The starting design is a 76-residue minibinder that lays its fourth strand alongside a strand of the target, joining the two through backbone hydrogen bonds. Its first three strands cover a target helix, while its own helix and the following loop reach toward nearby target loops. The target is 3-oxoacyl-[acyl-carrier-protein] synthase (KASIII) from the Bacteroidota/Chlorobiota group.

Target sequence: MKKRAVITGVHGWVPEYVLDNKELETMVDTNDEWITSRTGIKERRILKGENQGTSVIGTAAVKGLLEKTNTNPEDIDLIICATVTPDMLFPATANIIADNVGAKNSYSFDISAACSGFLYALTIGSKFIETGAHKKVIIIGADKMSSIVNYQDRSTCIIFGDGGGAVLLEATEEDLGIMDSMLHTDGSGANYLRIEAGGSKKPATIDSVTAREHYVFQEGSTVFKFAVTNMADVSAQIMKKTI

Starting binder sequence: GYRPFVEEDPERNKVTIIVRDDDDEPVMEQTMDREQAIASAFSGTHTSAALIRRDGKDYVLLEPGQEAVLIEVKLR

The two are predicted to dock like this:
């Protein structure tokens, strides 16, 4: 009898502070009409306060999920946190979240697959459910993008906000749930989208901070073409594969 | 099979991804803001999709920008 993973609960969380386009005008050379006409975006949510990392976002998402589903946190087997903005290099942000929510019987780790991390984590969790290894898995996608956005760079600061969500995966013997997934990676794109400093290749120095190398860099026109083409391609491919 | 298409509407700052079947019928269609599509490209080196079956229907799950989106599809 084949087991499948099914999403039995979903909960999202965003911080309460609203950074609208008018406030952005005081920070960068832009204006509300330009931002709205180019993006349709009028505001984004920002996690404020001292020592407030991605674990705050993930904890709020998981607590709401557990309450909504009436789930005992001690029943959770595994928590995977997809993030590119972990609280610290270690411990994993998932470890902090698991402790915060009382998931005492779980193990947990982070994954980093940029903005596709949630679907990567979902796929990993679904395999644990399908094999019968685990009964309840939580998948978190959460980021404090404001920590890596250069608010002097209008090409990125107008797009990104802080927030996240969590889902609960459980087993079913019905022919439903997560039926298949398609994950694709192309490492040749690092020149068009990266954060230059702060990793082991280029640790932080006064020079790298002064040069604003700890923020997202992107070459927008090339990135747009890849994004829309690849989304359409992967959609067609997953539909072919599942027939 | 299934053939992918991308249609841009520059005047409205929109882009639509479409999948059509062998009869040229649209079996999947999703419109998004151009800048939302750019935001999704911050995956950079990654592209992913999942197929979800729920309540007798099929959906493709994508992650354009910072949000996951379920798109109802018709499998043939």

All structures here are computed, and the binding effects estimated from them have not been tested by experiment. Each mutant is made from, and compared with, the best design so far, called the template.

## Positions 44 and 51

Q: What does G44->D/L51->S do, changing the binder's loop and its pairing strand?

A: Predicted binding is sharply reduced, and the mutant cannot be placed reliably on the target. Binder G44 only grazes target L193, whereas L51 hydrogen-bonds to the target backbone and packs against target M179 and T242. Losing that nonpolar side chain or the glycine's flexibility could be responsible.

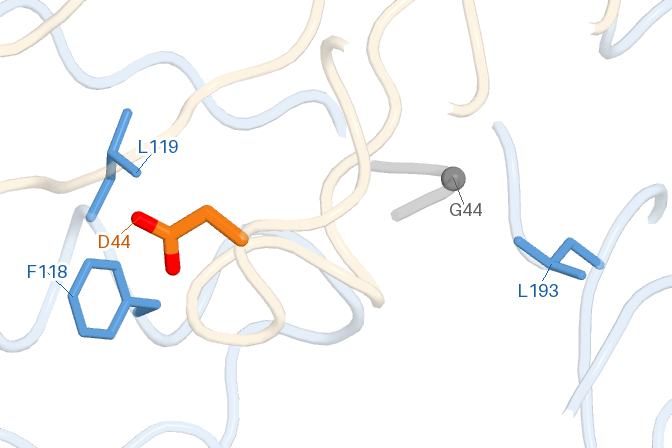
G44->D, laid onto the template's pose near target F118, L119 and L193, with the old side chain gray, the new one orange and target residues blue. The close-ups each come from a single predicted structure, whose polar contacts are dashed; some don't hold up in repeat predictions, and the text doesn't count them.

## Positions 5, 34 and 38

Q: How does F5->L/R34->P/I38->L fare in the first strand and the helix?

A: Predicted binding is essentially unchanged, and the template stays. Binder position 5 hardly reaches the target with either residue. R34 and I38 both rest on target F224; the proline instead meets target R38 and T39, and the leucine makes only glancing contacts. Gains and losses may cancel.

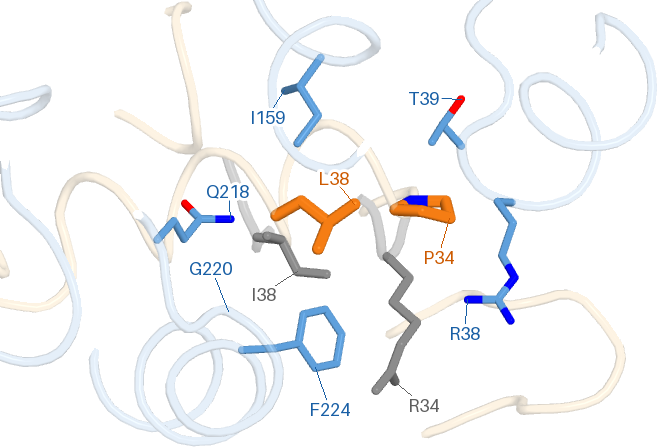
I38->L and R34->P among target R38, T39, I159 and F224.

## Positions 33 and 45

Q: What happens when two polar residues become aromatic in D33->F/T45->F?

A: Predicted binding is improved, and this mutant becomes the template. Binder F33 extends the aspartate's contact with target T39 to R38 and G40. Binder F45 keeps its backbone hydrogen bond to target D186 and adds packing against G189, Y192, V223 and F226. That largely nonpolar patch plausibly suits a ring, though either replacement could supply the gain.

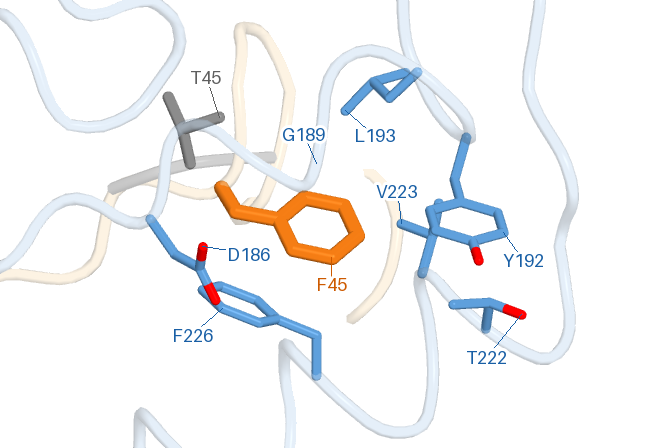
T45->F beside target D186, G189, Y192, V223 and F226.

## Positions 28, 49 and 61

Q: What comes of enlarging three nonpolar side chains with M28->W/A49->I/L61->F?

A: Predicted binding is greatly reduced. W28 retains the methionine's partners, I49 adds target M182 and S235 to the alanine's packing partners, and F61 reaches beyond target L119 to F118 and L122. Binder V27, S48 and V60 each lose a contact, suggesting that the added bulk disturbs the surrounding fit.

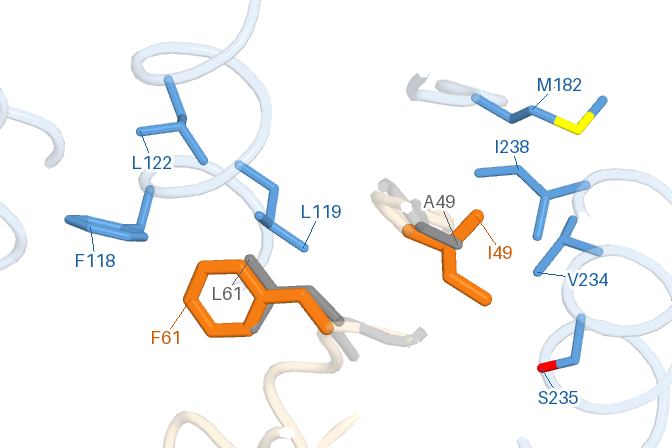
A49->I and L61->F with target F118, L119, L122, V234 and I238.

## Positions 47 and 62

Q: T47->I/L62->Q removes a polar group from one strand and adds one to the next. What follows?

A: The pair reduces predicted binding. I47 keeps the backbone bond to target H184 but trades V234 for F226 and M231. Where L62 has little contact, Q62 hydrogen-bonds to target S235 and the M231 backbone. Those bonds may not repay the cost of stripping water from the amide.

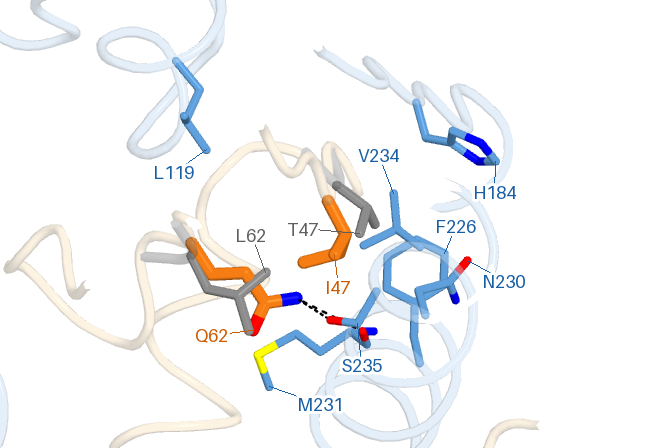
T47->I and L62->Q near target H184, F226, M231 and S235.

## Positions 41, 44 and 51

Q: How does the interface respond to A41->I/G44->Q/L51->I?

A: Predicted binding is strongly reduced, with no dependable pose. In the template, binder A41 sits against target F226 and A227, G44 skims the loop around target D186, and L51 touches target M179, M239, T242 and I243. Crowding at the two small residues is plausible, as is a poorer fit for isoleucine at 51.

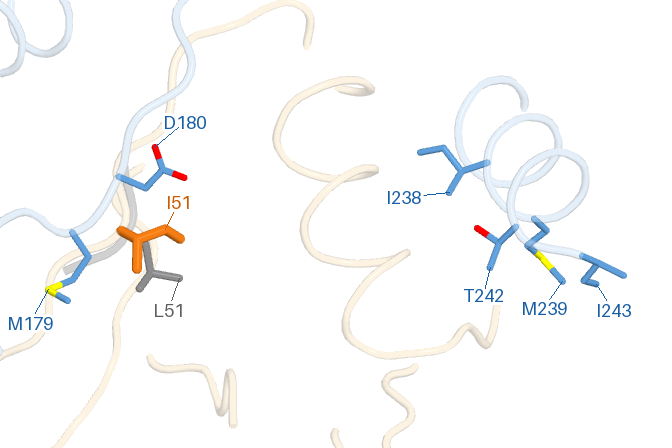
L51->I with target M179, M239, T242 and I243.

## Positions 6 and 46

Q: What is the effect of lengthening one side chain and removing another with V6->I/H46->G?

A: Predicted binding stays about the same, so neither is kept. I6 adds target T229 and A232 to the valine's contact with V228. G46 gives up the histidine's packing on target A113, Y120 and T185, and neighboring hydrogen bonds rearrange. Either the histidine contributes little or the other changes compensate.

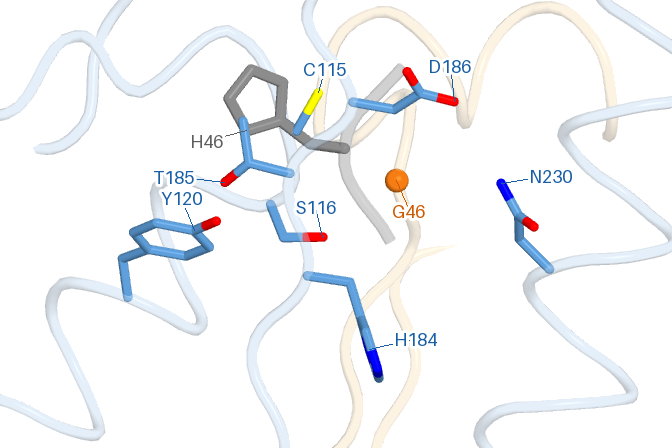
H46->G near target S116, Y120, H184 and T185.

## Positions 42 and 45

Q: What if both rings in the binder's loop become aliphatic, as in F42->V/F45->I?

A: This leaves predicted binding roughly unchanged, and the template keeps its phenylalanines. V42 holds target L193 and gains C115 but releases F160 and V216. I45 covers less than the ring does, yet still meets target G189 and F226. An aromatic group therefore seems optional at both sites.

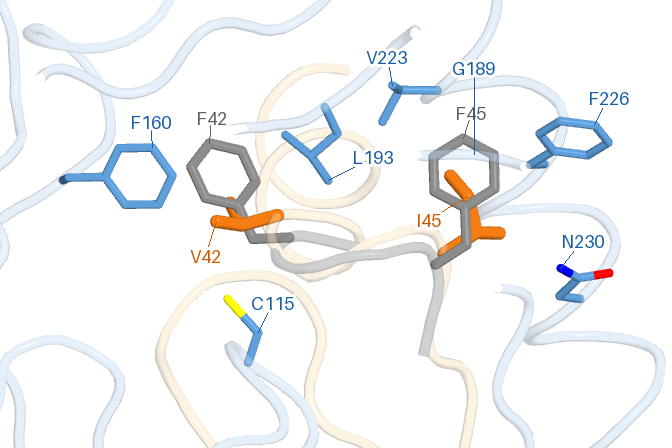
F45->I and F42->V beside target C115, G189, L193 and F226.

## Positions 46 and 50

Q: Where does H46->I/A50->H, within the pairing strand, take the design?

A: Predicted binding is reduced. I46 preserves the histidine's contacts. H50 reaches past the alanine's partner, target S181, to L119 and L122, and hydrogen-bonds to T123. A polar ring may sit poorly among those leucines, and binder L51 and V60 also lose contacts near the target's C-terminus.

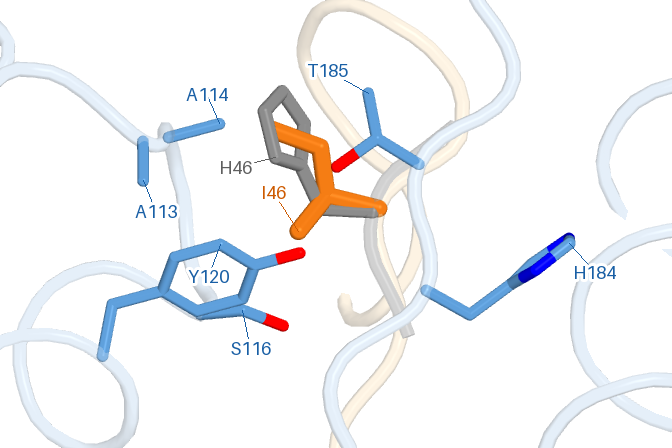
H46->I among target A113, S116, Y120 and T185.

## Positions 43, 50 and 58

Q: What should we expect from S43->G/A50->L/D58->Y?

A: The mutant improves predicted binding, and all three replacements enter the template. L50 keeps target S181 and adds L119, L122 and I178, a nonpolar cluster that probably suits leucine better than histidine. Y58 touches target I243 as the aspartate does. G43 loosens contact with target A114, while neighboring binder F42 gains a backbone bond to target C115, so the leucine need not be the sole cause.

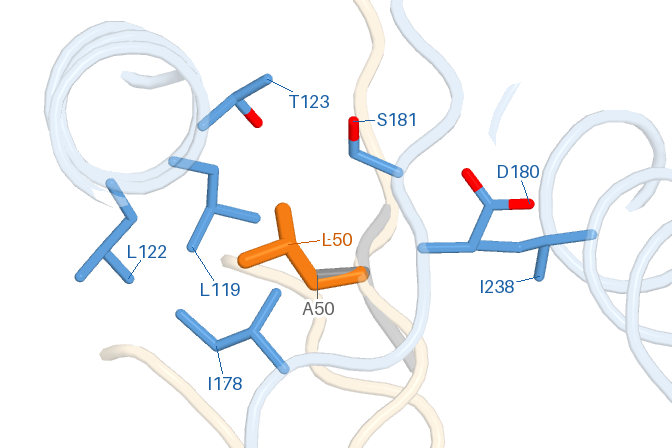
A50->L with target L119, L122, I178 and S181.

## Positions 28 and 60

Q: Two binder residues facing target M239 change in M28->K/V60->L. With what result?

A: Predicted binding is markedly reduced. M28 packs on target S235 and M239, whereas K28 offers only a hydrogen bond to S235. L60 retains the valine's contact with M239 and adds S235. Exchanging nonpolar cover for a charge is a likely cost, and the larger leucine may add to it.

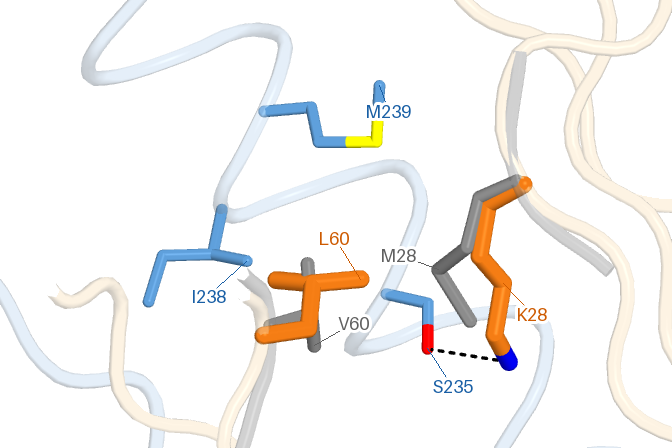
V60->L and M28->K beside target S235, I238 and M239.

## Positions 30 and 64

Q: How does Q30->K/P64->V, in the third and fifth strands, compare with the template?

A: Predicted binding is improved, and both replacements are carried forward. Binder position 30 has no lasting target contact before or after, and position 64 only brushes target M231 in either form. Their own contacts do not explain the gain. The effect may be indirect, since binder I17, V27 and E63 pick up target V228, M239 and C115, respectively.

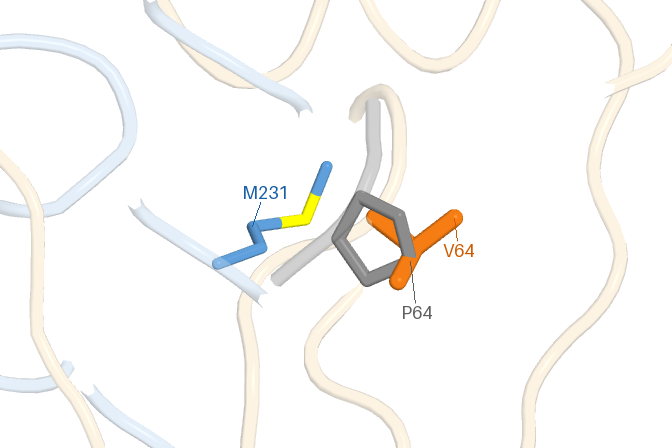
P64->V near target M231.

## Positions 28 and 35

Q: What happens with M28->K/E35->W, which pairs the lysine with a helix replacement?

A: Here predicted binding is reduced. K28 again lacks the methionine's contact with target M239. W35 touches target T39, I41 and I159 but forfeits the glutamate's salt bridge to target R38, and binder N13 loses its hold on that arginine too. Both sites may contribute.

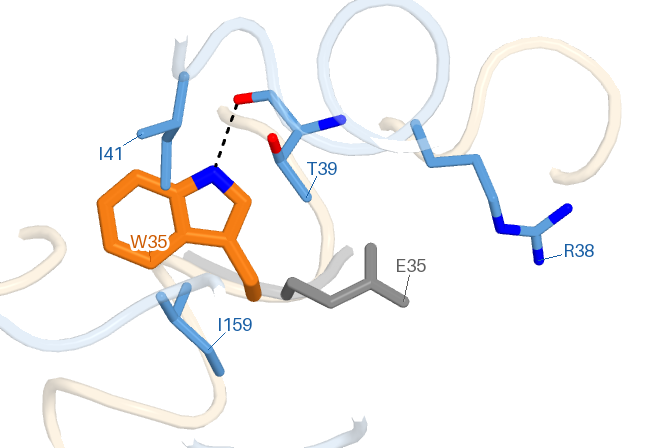
E35->W with target R38, T39, I41 and I159.

## Positions 40 and 45

Q: What do two valines, S40->V/F45->V, bring?

A: They reduce predicted binding. Binder V40 meets target M231 just as the serine does. V45 keeps the backbone bond to target D186 but loses all the ring's packing, including Y192, V223 and F226. Valine may be too short for a patch that isoleucine can still reach.

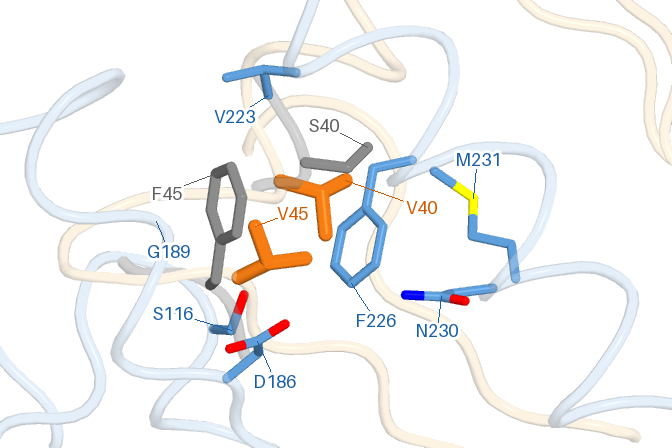
F45->V and S40->V near target D186, V223, F226 and M231.

## Positions 34 and 41

Q: How does the binder's helix take R34->L/A41->S?

A: Predicted binding is steeply reduced, and the binder shifts on the target. L34 keeps the arginine's contact with target F224, while S41 loses the alanine's packing on target F226. Together with the earlier isoleucine mutant, this hints that position 41 needs to be both small and nonpolar, although neither mutant isolates it.

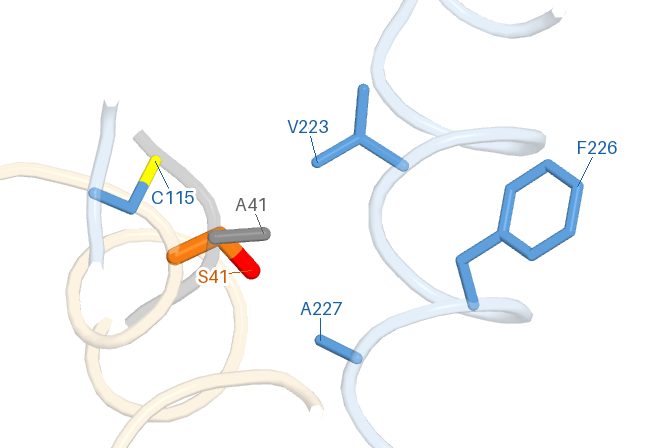
A41->S beside target C115, V223, F226 and A227.

## Positions 40, 49 and 51

Q: What results from adding three aromatic rings through S40->W/A49->W/L51->Y?

A: There is a large reduction in predicted binding. Binder W40 spreads from target M231 to A227 and N230. However, W49 and Y51 lose the backbone bonds to target M182, M179 and D180, along with part of their packing on the target helix. The rings appear to pry the paired strands apart.

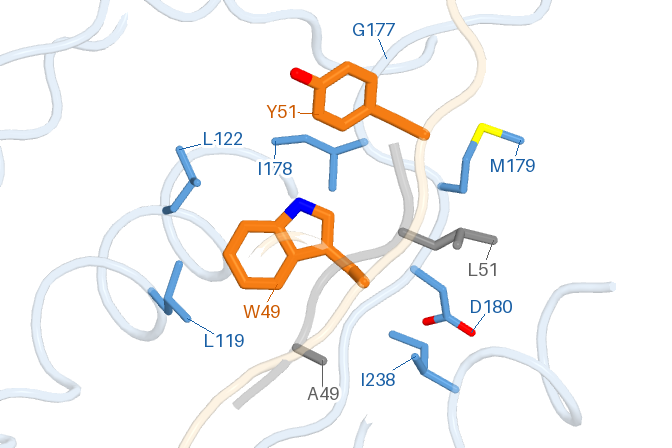
L51->Y and A49->W near target M179, D180 and I238, with the old binder laid onto the new pose.

## Positions 37 and 49

Q: Two alanines grow in A37->T/A49->L. What is the outcome?

A: Predicted binding is heavily reduced. Binder T37 adds target V228 to F224, and L49 adds target S235 to V234 and I238 while keeping its backbone bond. Binder I17, V27 and S40 lose contacts along the same target helix. Every mutant enlarging A49 fares much worse, which suggests a tight space, though each carries other replacements.

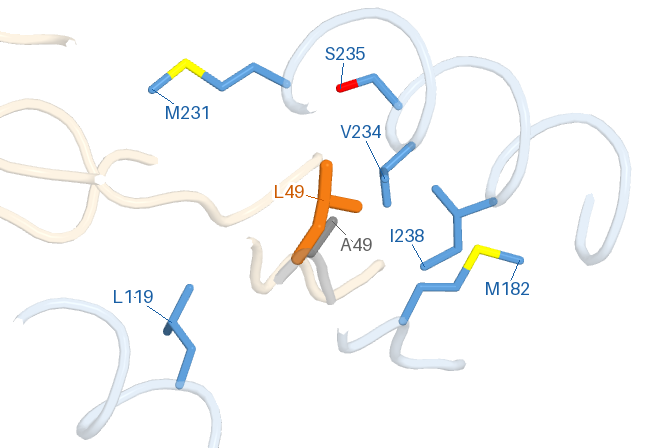
A49->L among target M182, V234, S235 and I238.

## Positions 38 and 45

Q: What does the design do with two serines, I38->S/F45->S?

A: Its predicted binding is greatly reduced, and the pose moves. Binder S38 retains target F224 but loses the isoleucine's G220 and V223. S45 loses both the ring's packing and the backbone bond to target D186. Small polar groups probably leave this nonpolar surface poorly covered.

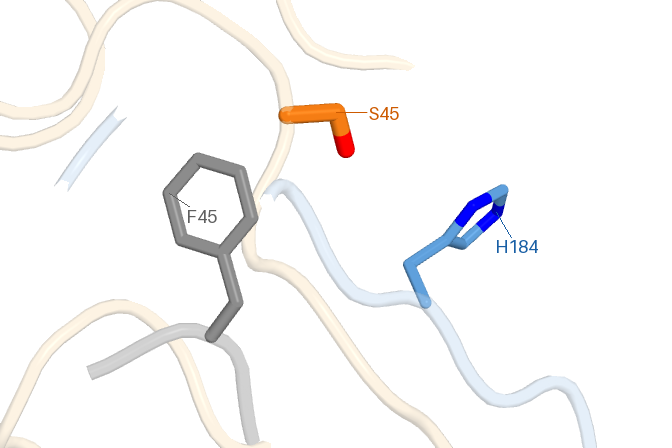
F45->S near target H184, with the old binder laid onto the new pose.

## The resulting design

The best design is the template formed by Q30->K/P64->V, which also carries D33->F/T45->F and S43->G/A50->L/D58->Y. Its predicted binding is greatly improved over the start, and its interface is modelled with confidence.

Final binder sequence: GYRPFVEEDPERNKVTIIVRDDDDEPVMEKTMFREQAIASAFGGFHTSALLIRRDGKYYVLLEVGQEAVLIEVKLR

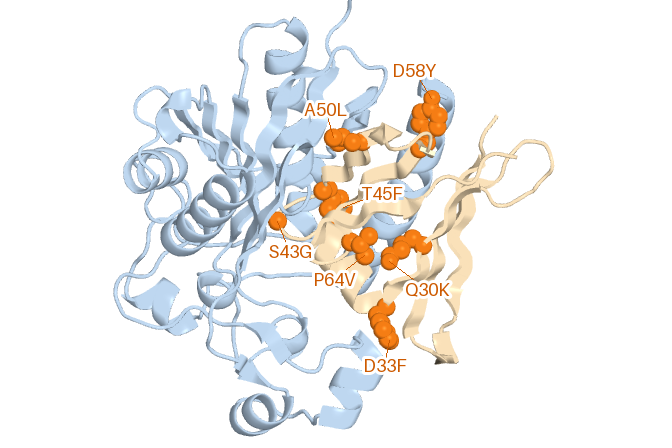
The whole final complex, with the target pale blue, the binder pale orange and side chains that differ from the start as orange spheres.

## What this target wants

The predictions favor a binder whose residues 45 to 53 pair, backbone to backbone, with the target between G177 and D186, flanked by well-fitted nonpolar side chains. Because replacements always come in groups, the preferences at single positions are inferences.

Binder position 45 does best with a sizable hydrophobe, phenylalanine or isoleucine, reaching target F226. Leucine is favored at 50, against target L119, L122 and I178, and at 51, against target M179 and T242. Alanine suits 41 and 49. Further out, the favored designs keep methionine at 28 over target M239, a hydrophobe at 38 near target F224, and F33 and E35 beside target R38.

The predictions disfavor extra bulk at binder positions 41 and 49, lysine at 28, short side chains at 45, and mutants that replace G44 or L51. Added contacts or hydrogen bonds are no guarantee of better predicted binding, especially when neighboring packing is lost.